# Nanobody variants against the trigger factor PPIase domain

The target was the FKBP-type PPIase domain of trigger factor from *Mesorhizobium japonicum*.

Target sequence: GDRVSIDYVGKIDGEAFAGGAGTDQLLVLGSKEFIPGFEDQLIGTKAGDEKQVTVTFPENYQAAHLAGKEATFDVTVKEVSKPGEL

Starting nanobody, numbered sequentially along the chain: QVKLQQSGGGLVQPGGSLRLSCAASESIEHFYRVGWYRQAPGNQRELVATIKLFGDIIYADSVKGRFTISRDNAKNTVYLQMNNLEPGDTAVYYCNLYDGHRHRGLYDYWGQGTQVTVSS

Backbone model:
Amino acid sequence: GDRVSIDYVGKIDGEAFAGGAGTDQLLVLGSKEFIPGFEDQLIGTKAGDEKQVTVTFPENYQAAHLAGKEATFDVTVKEVSKPGEL
Amino acid sequence: QVKLQQSGGGLVQPGGSLRLSCAASESIEHFYRVGWYRQAPGNQRELVATIKLFGDIIYADSVKGRFTISRDNAKNTVYLQMNNLEPGDTAVYYCNLYDGHRHRGLYDYWGQGTQVTVSS
Repeated sequence: GDRVSIDYVGKIDGEAFAGGAGTDQLLVLGSKEFIPGFEDQLIGTKAGDEKQVTVTFPENYQAAHLAGKEATFDVTVKEVSKPGEL
Repeated sequence: QVKLQQSGGGLVQPGGSLRLSCAASESIEHFYRVGWYRQAPGNQRELVATIKLFGDIIYADSVKGRFTISRDNAKNTVYLQMNNLEPGDTAVYYCNLYDGHRHRGLYDYWGQGTQVTVSS
């Protein structure tokens, strides 16, 4: 899948949470390593896009106050790279 | 370049406990995954436990309930607490940190390996 670089800020009930923000994070679309549904919502985006991504933390998430919670991420797409492009 | 230093292995009797540590030379907060693998002679390296970026934890079925992975971001260290050890846990244990940063790319860092031997 394509690789994207993003900045993101995650919120639950409108409040930012610890560990929910990042910059220059590289993601491989379709890897399924992140929260289910996160990467799929970035398919088709391009550099400069801003997108709100909504996902639910797994029920077995280590921080109990986040487990099973719905989070909304404000995502800025910084770069999109296709496999084999450099 | 991230450097990893492992410690905490050794020889233990069945039913015993060991705690493995893996200290990184820089922050580990942004890593895609941090975790532990093991390899016994003649076998492929297998996953033991991993913590994903948002804190989800995956254990191999063979260690569930006996092993606990954790991390201390202030010390840039990943831990594996191993309780009720069995002879089948004998292996070299490797810590693995998988980075995913825009400027560094997708990148596996591996520790040097720590021998764990469970024997009478």

All structures and outcomes below were computed by structure prediction, not measured in a laboratory.

## D56->K and R102->H

The predicted consequence of D56->K with R102->H was a large loss in complex formation. In CDR2, D56 had only grazed target N60 and Y61, whereas CDR3's R102 had formed salt bridges with target D24 and E79. Weakening those bridges may have contributed, but the variant could not be placed reliably on the target.

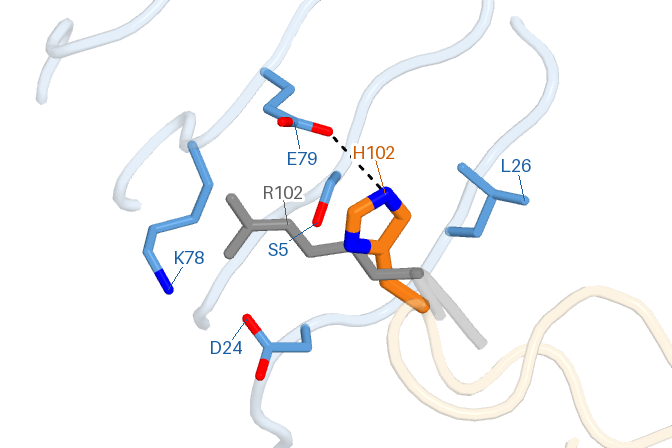
R102->H beside target S5, D24, K78 and E79, with the old side chain gray, the new one orange and target residues blue. Dashes in these pictures mark polar contacts in a single prediction; the description keeps to bonds found in a majority of the models.

## Y32->H and L106->W

Y32->H with L106->W was a heavy loser for predicted binding. Y32 in CDR1 had rested against target E33 and F34, and L106 in CDR3 against target R3, L26 and V28. The binding arrangement became uncertain, so neither histidine's polarity nor tryptophan's bulk could be singled out.

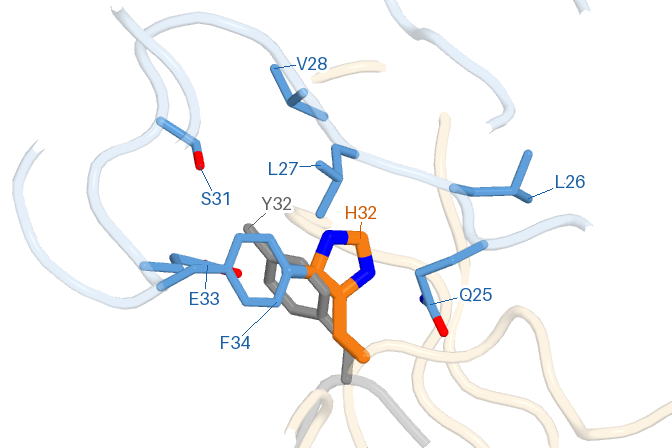
Y32->H near target E33 and F34.

## F54->D

F54->D amounted to a severe downgrade in modelled binding. This CDR2 phenylalanine had occupied a pocket lined by target Y8, F34, I35, Y61 and F73. No dependable complex emerged with aspartate, probably because burying a charge among nonpolar side chains is costly.

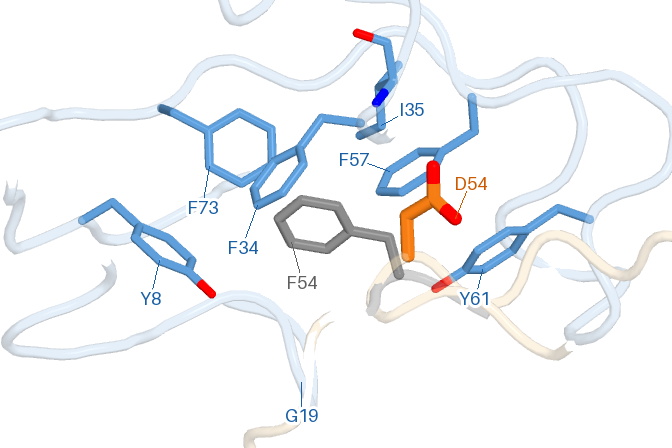
F54->D, superimposed on the earlier design's pose, among target Y8, F34, I35, Y61 and F73.

## G105->I and L106->A

Predicted binding after G105->I and L106->A was far worse than that of the working design, still the starting nanobody. G105 had only brushed target L26, while L106 had covered target R3, L26 and V28. Lost loop flexibility or lost nonpolar contact could have been responsible, though no reliable structure was obtained.

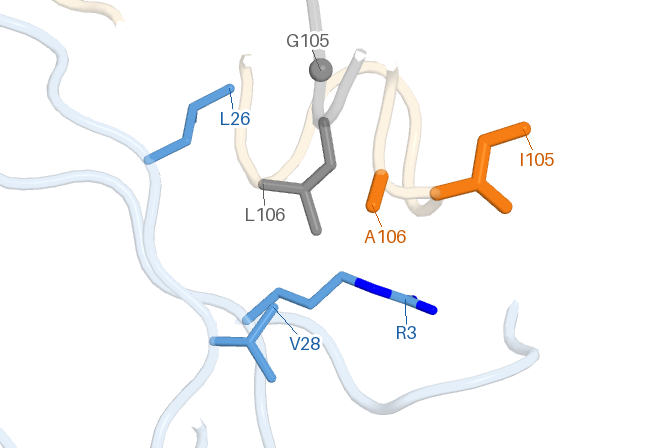
G105->I and L106->A near target R3, L26 and V28.

## F31->L and Y32->L

With F31->L and Y32->L, the modelled interaction was favored, and this variant became the working design. Binder position 31 made no consistent target contact with either side chain, and L32 lay against target E33 and F34 as tyrosine had. An aromatic ring thus appeared unnecessary there, but the contacts did not explain the gain.

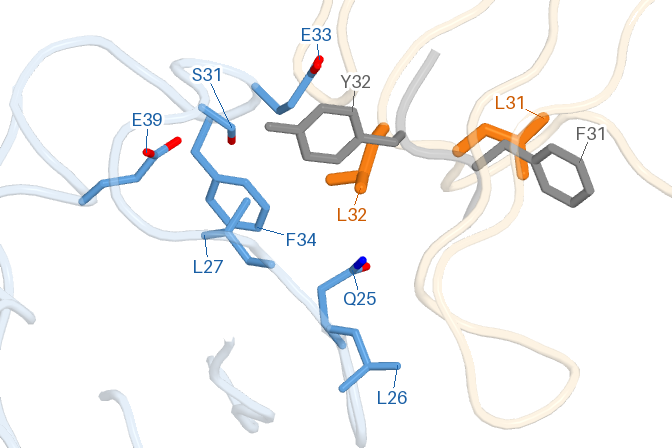
F31->L and Y32->L near target E33 and F34.

## R33->K and F54->Y

R33->K with F54->Y brought a large predicted loss in complex formation, leaving the nanobody's placement unresolved. Binder R33 in CDR1 had formed a salt bridge with target E33, and F54 had filled the hydrophobic pocket. Lysine's shorter reach or a buried tyrosine hydroxyl might each have been unfavorable.

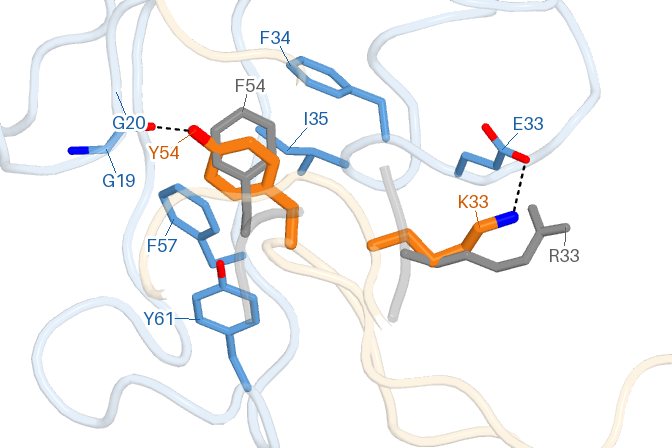
R33->K and F54->Y near target E33, F34, I35 and Y61.

## I57->T and L106->T

I57->T with L106->T lost badly in predicted binding. I57 in CDR2 had leaned on target Q62, and L106 on target R3 and L26. Threonine offered less nonpolar surface at both sites, a plausible cause, although the modelled complex was too uncertain to show new contacts.

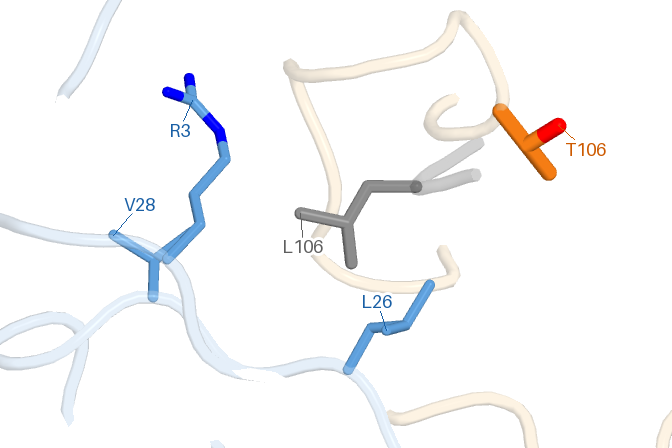
L106->T near target R3, L26 and V28.

## F54->M and Y107->V

F54->M with Y107->V was an upgrade to predicted binding, and both mutations entered the working design. Methionine, flexible and nonpolar, kept the pocket contacts with target Y8, F34 and I35 but not those with F57, Y61 and F73. Binder L32 lost contact with target E33 and F34, and CDR3 position 107 had no stable partner before or after. These changes did not account for the improvement.

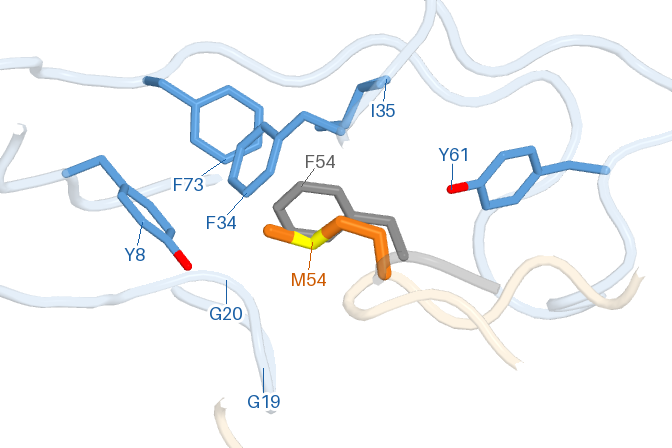
F54->M among target Y8, F34, I35, Y61 and F73.

## G105->T

After G105->T, modelled binding fell far below that of the working design. Threonine only skimmed target R3 and L26, but nearby R102 lost its backbone hydrogen bond with target D24 and its contact with S5, and H101 withdrew from D24. New salt bridges, from binder K52 to target E33 and binder R104 to target E79, did not compensate. Glycine probably permitted a CDR3 conformation that a branched residue disturbed.

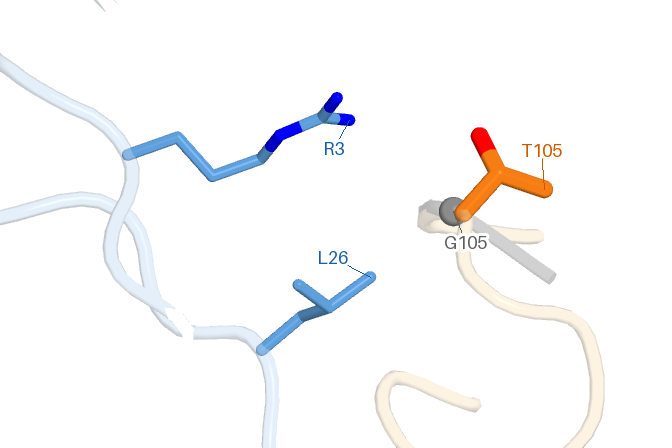
G105->T beside target R3 and L26.

## R102->H

Under R102->H alone, the predicted interaction was strongly disfavored. Histidine kept the backbone pairing with target D24 and hydrogen-bonded to E79, but the salt bridges to both acids disappeared. Its shorter, mostly neutral side chain appeared a poor substitute for arginine on this acidic patch.

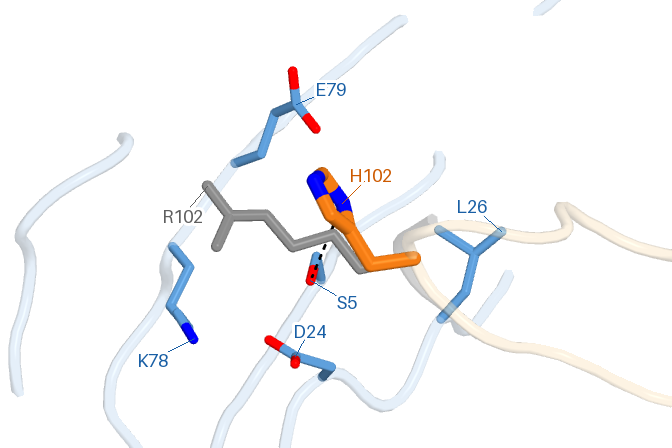
R102->H among target S5, D24, K78 and E79.

## R102->S and H103->N

The computed result of R102->S with H103->N was a large loss in complex formation. Serine hydrogen-bonded to target S5 and the D24 backbone, while asparagine gave up H103's marginal contact with D24. Small polar contacts apparently could not replace arginine's reach and salt bridges, although the second mutation may have contributed.

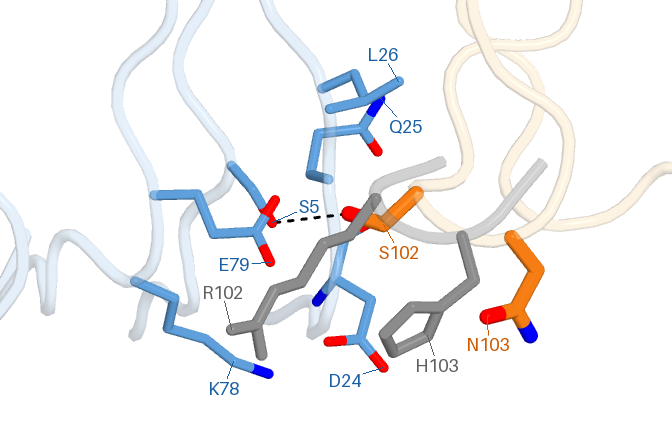
R102->S and H103->N near target S5, D24, L26 and E79.

## R33->Q and I57->F

R33->Q with I57->F was a loser for predicted binding. Neutral glutamine reduced the salt bridge with target E33 to a glancing contact, while phenylalanine met target Q62 as isoleucine had. Binder L32 and M54 gained some packing, so the missing charge pair was a plausible, though untested, explanation.

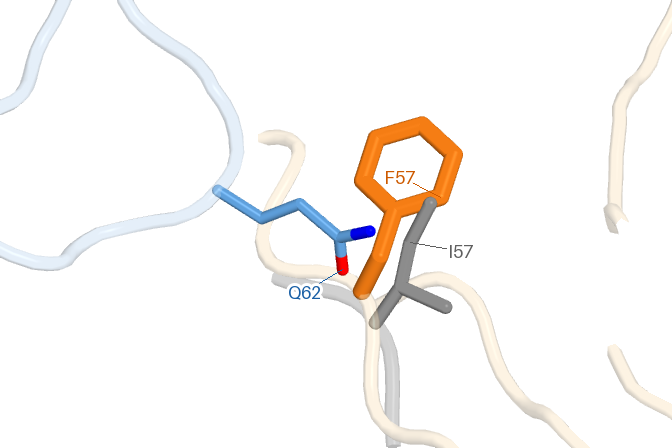
I57->F beside target Q62.

## M54->F and H103->K

M54->F with H103->K was neutral for modelled binding and was not retained. Phenylalanine regained target F73 in the pocket, while lysine dropped histidine's faint contact with target D24. The tie suggested that either hydrophobic residue could serve at binder position 54.

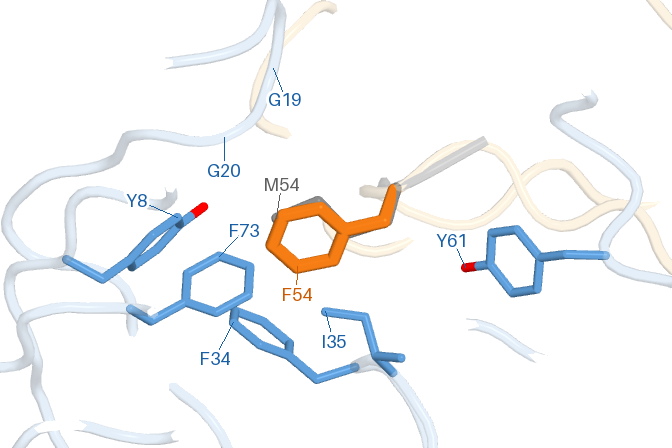
M54->F among target Y8, F34, I35 and F73.

## K52->R and R102->E

Binding after K52->R and R102->E was predicted to be far worse than that of the working design. In CDR2, arginine preserved lysine's hydrogen bond to the backbone of target K32 and added contact with target E33. Glutamate formed a salt bridge with target K78 but sat near the like charges of D24 and E79, a repulsion that probably outweighed the new pairing.

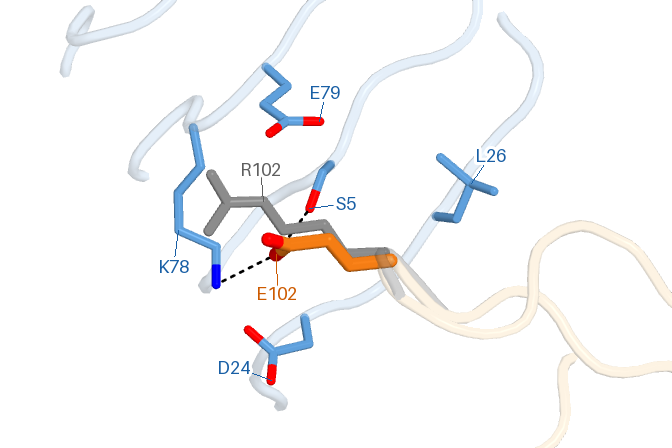
R102->E among target S5, D24, K78 and E79.

## G100->L and L106->P

The modelled interaction was strongly disfavored under G100->L and L106->P. In CDR3, leucine contacted target L26, L27 and V28 but lost glycine's backbone hydrogen bonds to Q25 and L26, while proline left target L26 and barely reached R3. Binder R102 also lost its backbone pairing with target D24. Leucine's bulk, proline's rigidity or both may have displaced the loop from this strand.

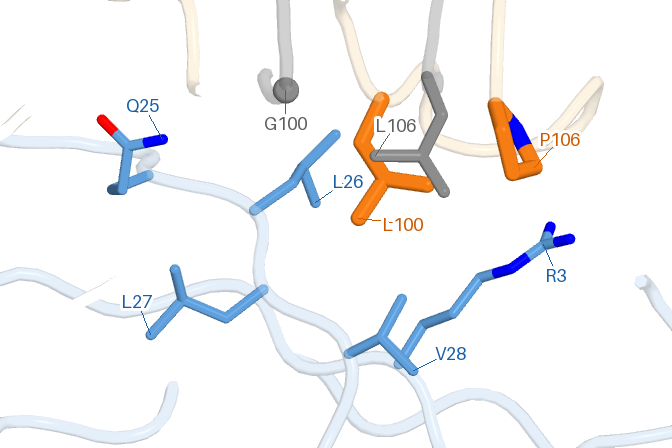
G100->L and L106->P along target R3, Q25, L26, L27 and V28.

## R102->L

R102->L produced a predicted loss in complex formation, though a smaller one than histidine had. Leucine retained the backbone pairing with target D24 and lay against S5, D24 and E79, but could form no salt bridges. Aliphatic packing therefore seemed to supply part of arginine's contribution, with charge supplying more.

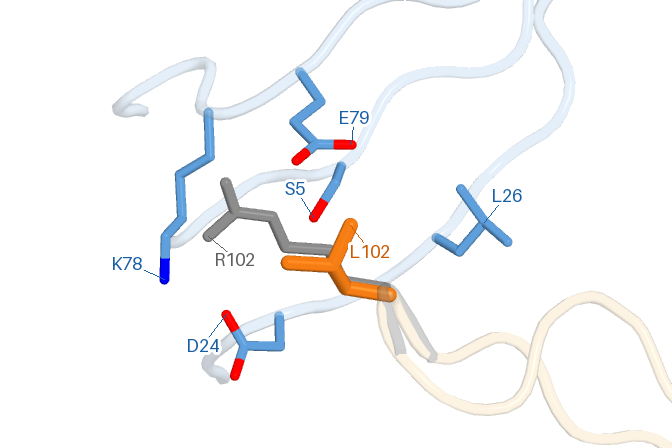
R102->L among target S5, D24 and E79.

## M54->F and H101->N

M54->F with H101->N was neither a winner nor a loser for predicted binding, and the working design stood. Phenylalanine again reached target F73, while asparagine loosened the CDR3 contact with target D24, which binder H103 now hydrogen-bonded. With this second tie, the earlier gain from F54->M and Y107->V could not be credited to methionine.

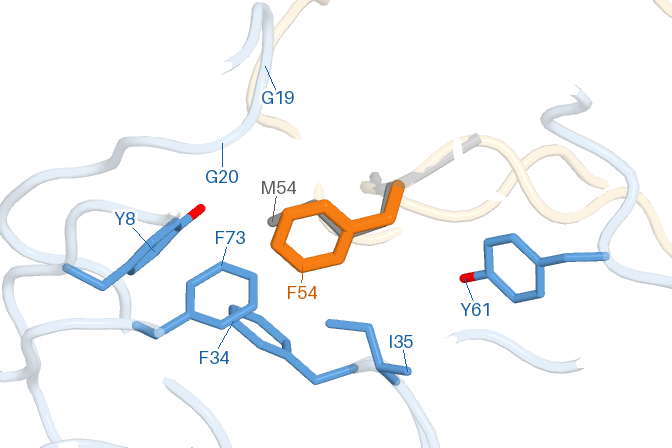
M54->F within the site formed by target Y8, F34, I35 and F73.

## G100->A

G100->A was an upgrade to modelled binding and was carried forward. Alanine preserved the backbone hydrogen bonds to target Q25 and L26 and added packing against L26, while binder L32 regained target E33 and F34. A methyl group was apparently small enough to add nonpolar contact without disturbing the strand pairing.

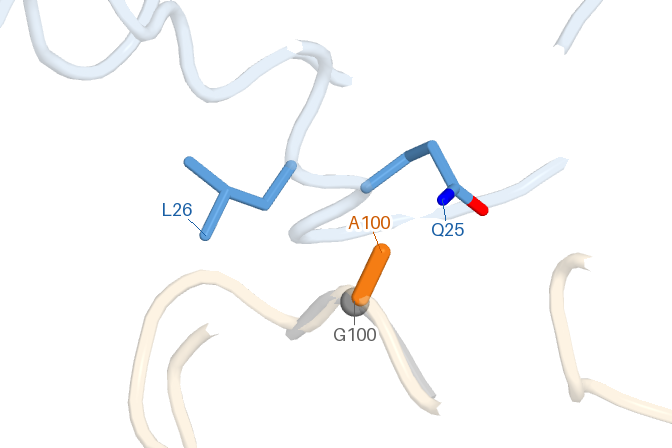
G100->A beside target Q25 and L26.

## Final design and target preferences

The best design carried F31->L, Y32->L, F54->M, G100->A and Y107->V. Its predicted binding was far better than that of the starting nanobody, although confidence in the interface was only moderate.

Final sequence: QVKLQQSGGGLVQPGGSLRLSCAASESIEHLLRVGWYRQAPGNQRELVATIKLMGDIIYADSVKGRFTISRDNAKNTVYLQMNNLEPGDTAVYYCNLYDAHRHRGLVDYWGQGTQVTVSS

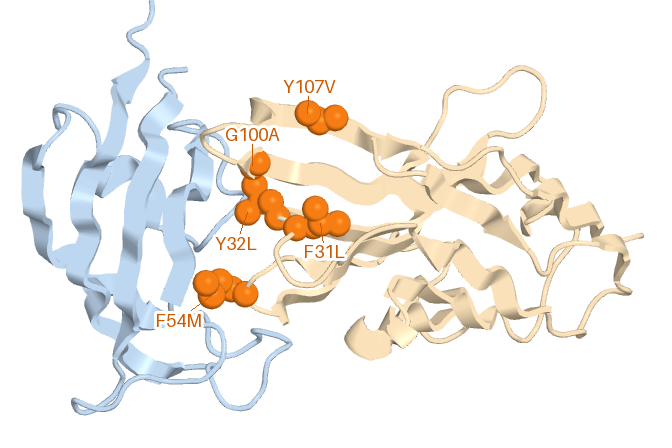
The final complex, with the target pale blue, the binder pale orange and side chains differing from the start as orange spheres.

The predictions favored a CDR3 backbone paired with the target strand from D24 to L26, through binder positions 100 and 102. Alanine was preferred at 100 and glycine at 105. Arginine at 102, bridging target D24 and E79, outperformed every replacement tried. Leucine at 106 covered target R3, L26 and V28, and all variants replacing it fared much worse, though each carried a second mutation.

In CDR2, the predictions favored methionine or phenylalanine at 54, in the pocket formed by target Y8, F34 and I35. Around it, binder L32 met target E33 and F34, K52 hydrogen-bonded to the target K32 backbone, and D56 and I57 engaged the target's Y61–Q62 loop. Binder R33 appeared worth keeping, although it was never changed alone and its salt bridge was not evident in the final model.

The models argued against burying a charge at 54, removing or reversing the charge at 102, and introducing branched or rigid residues that pull CDR3 off the target strand.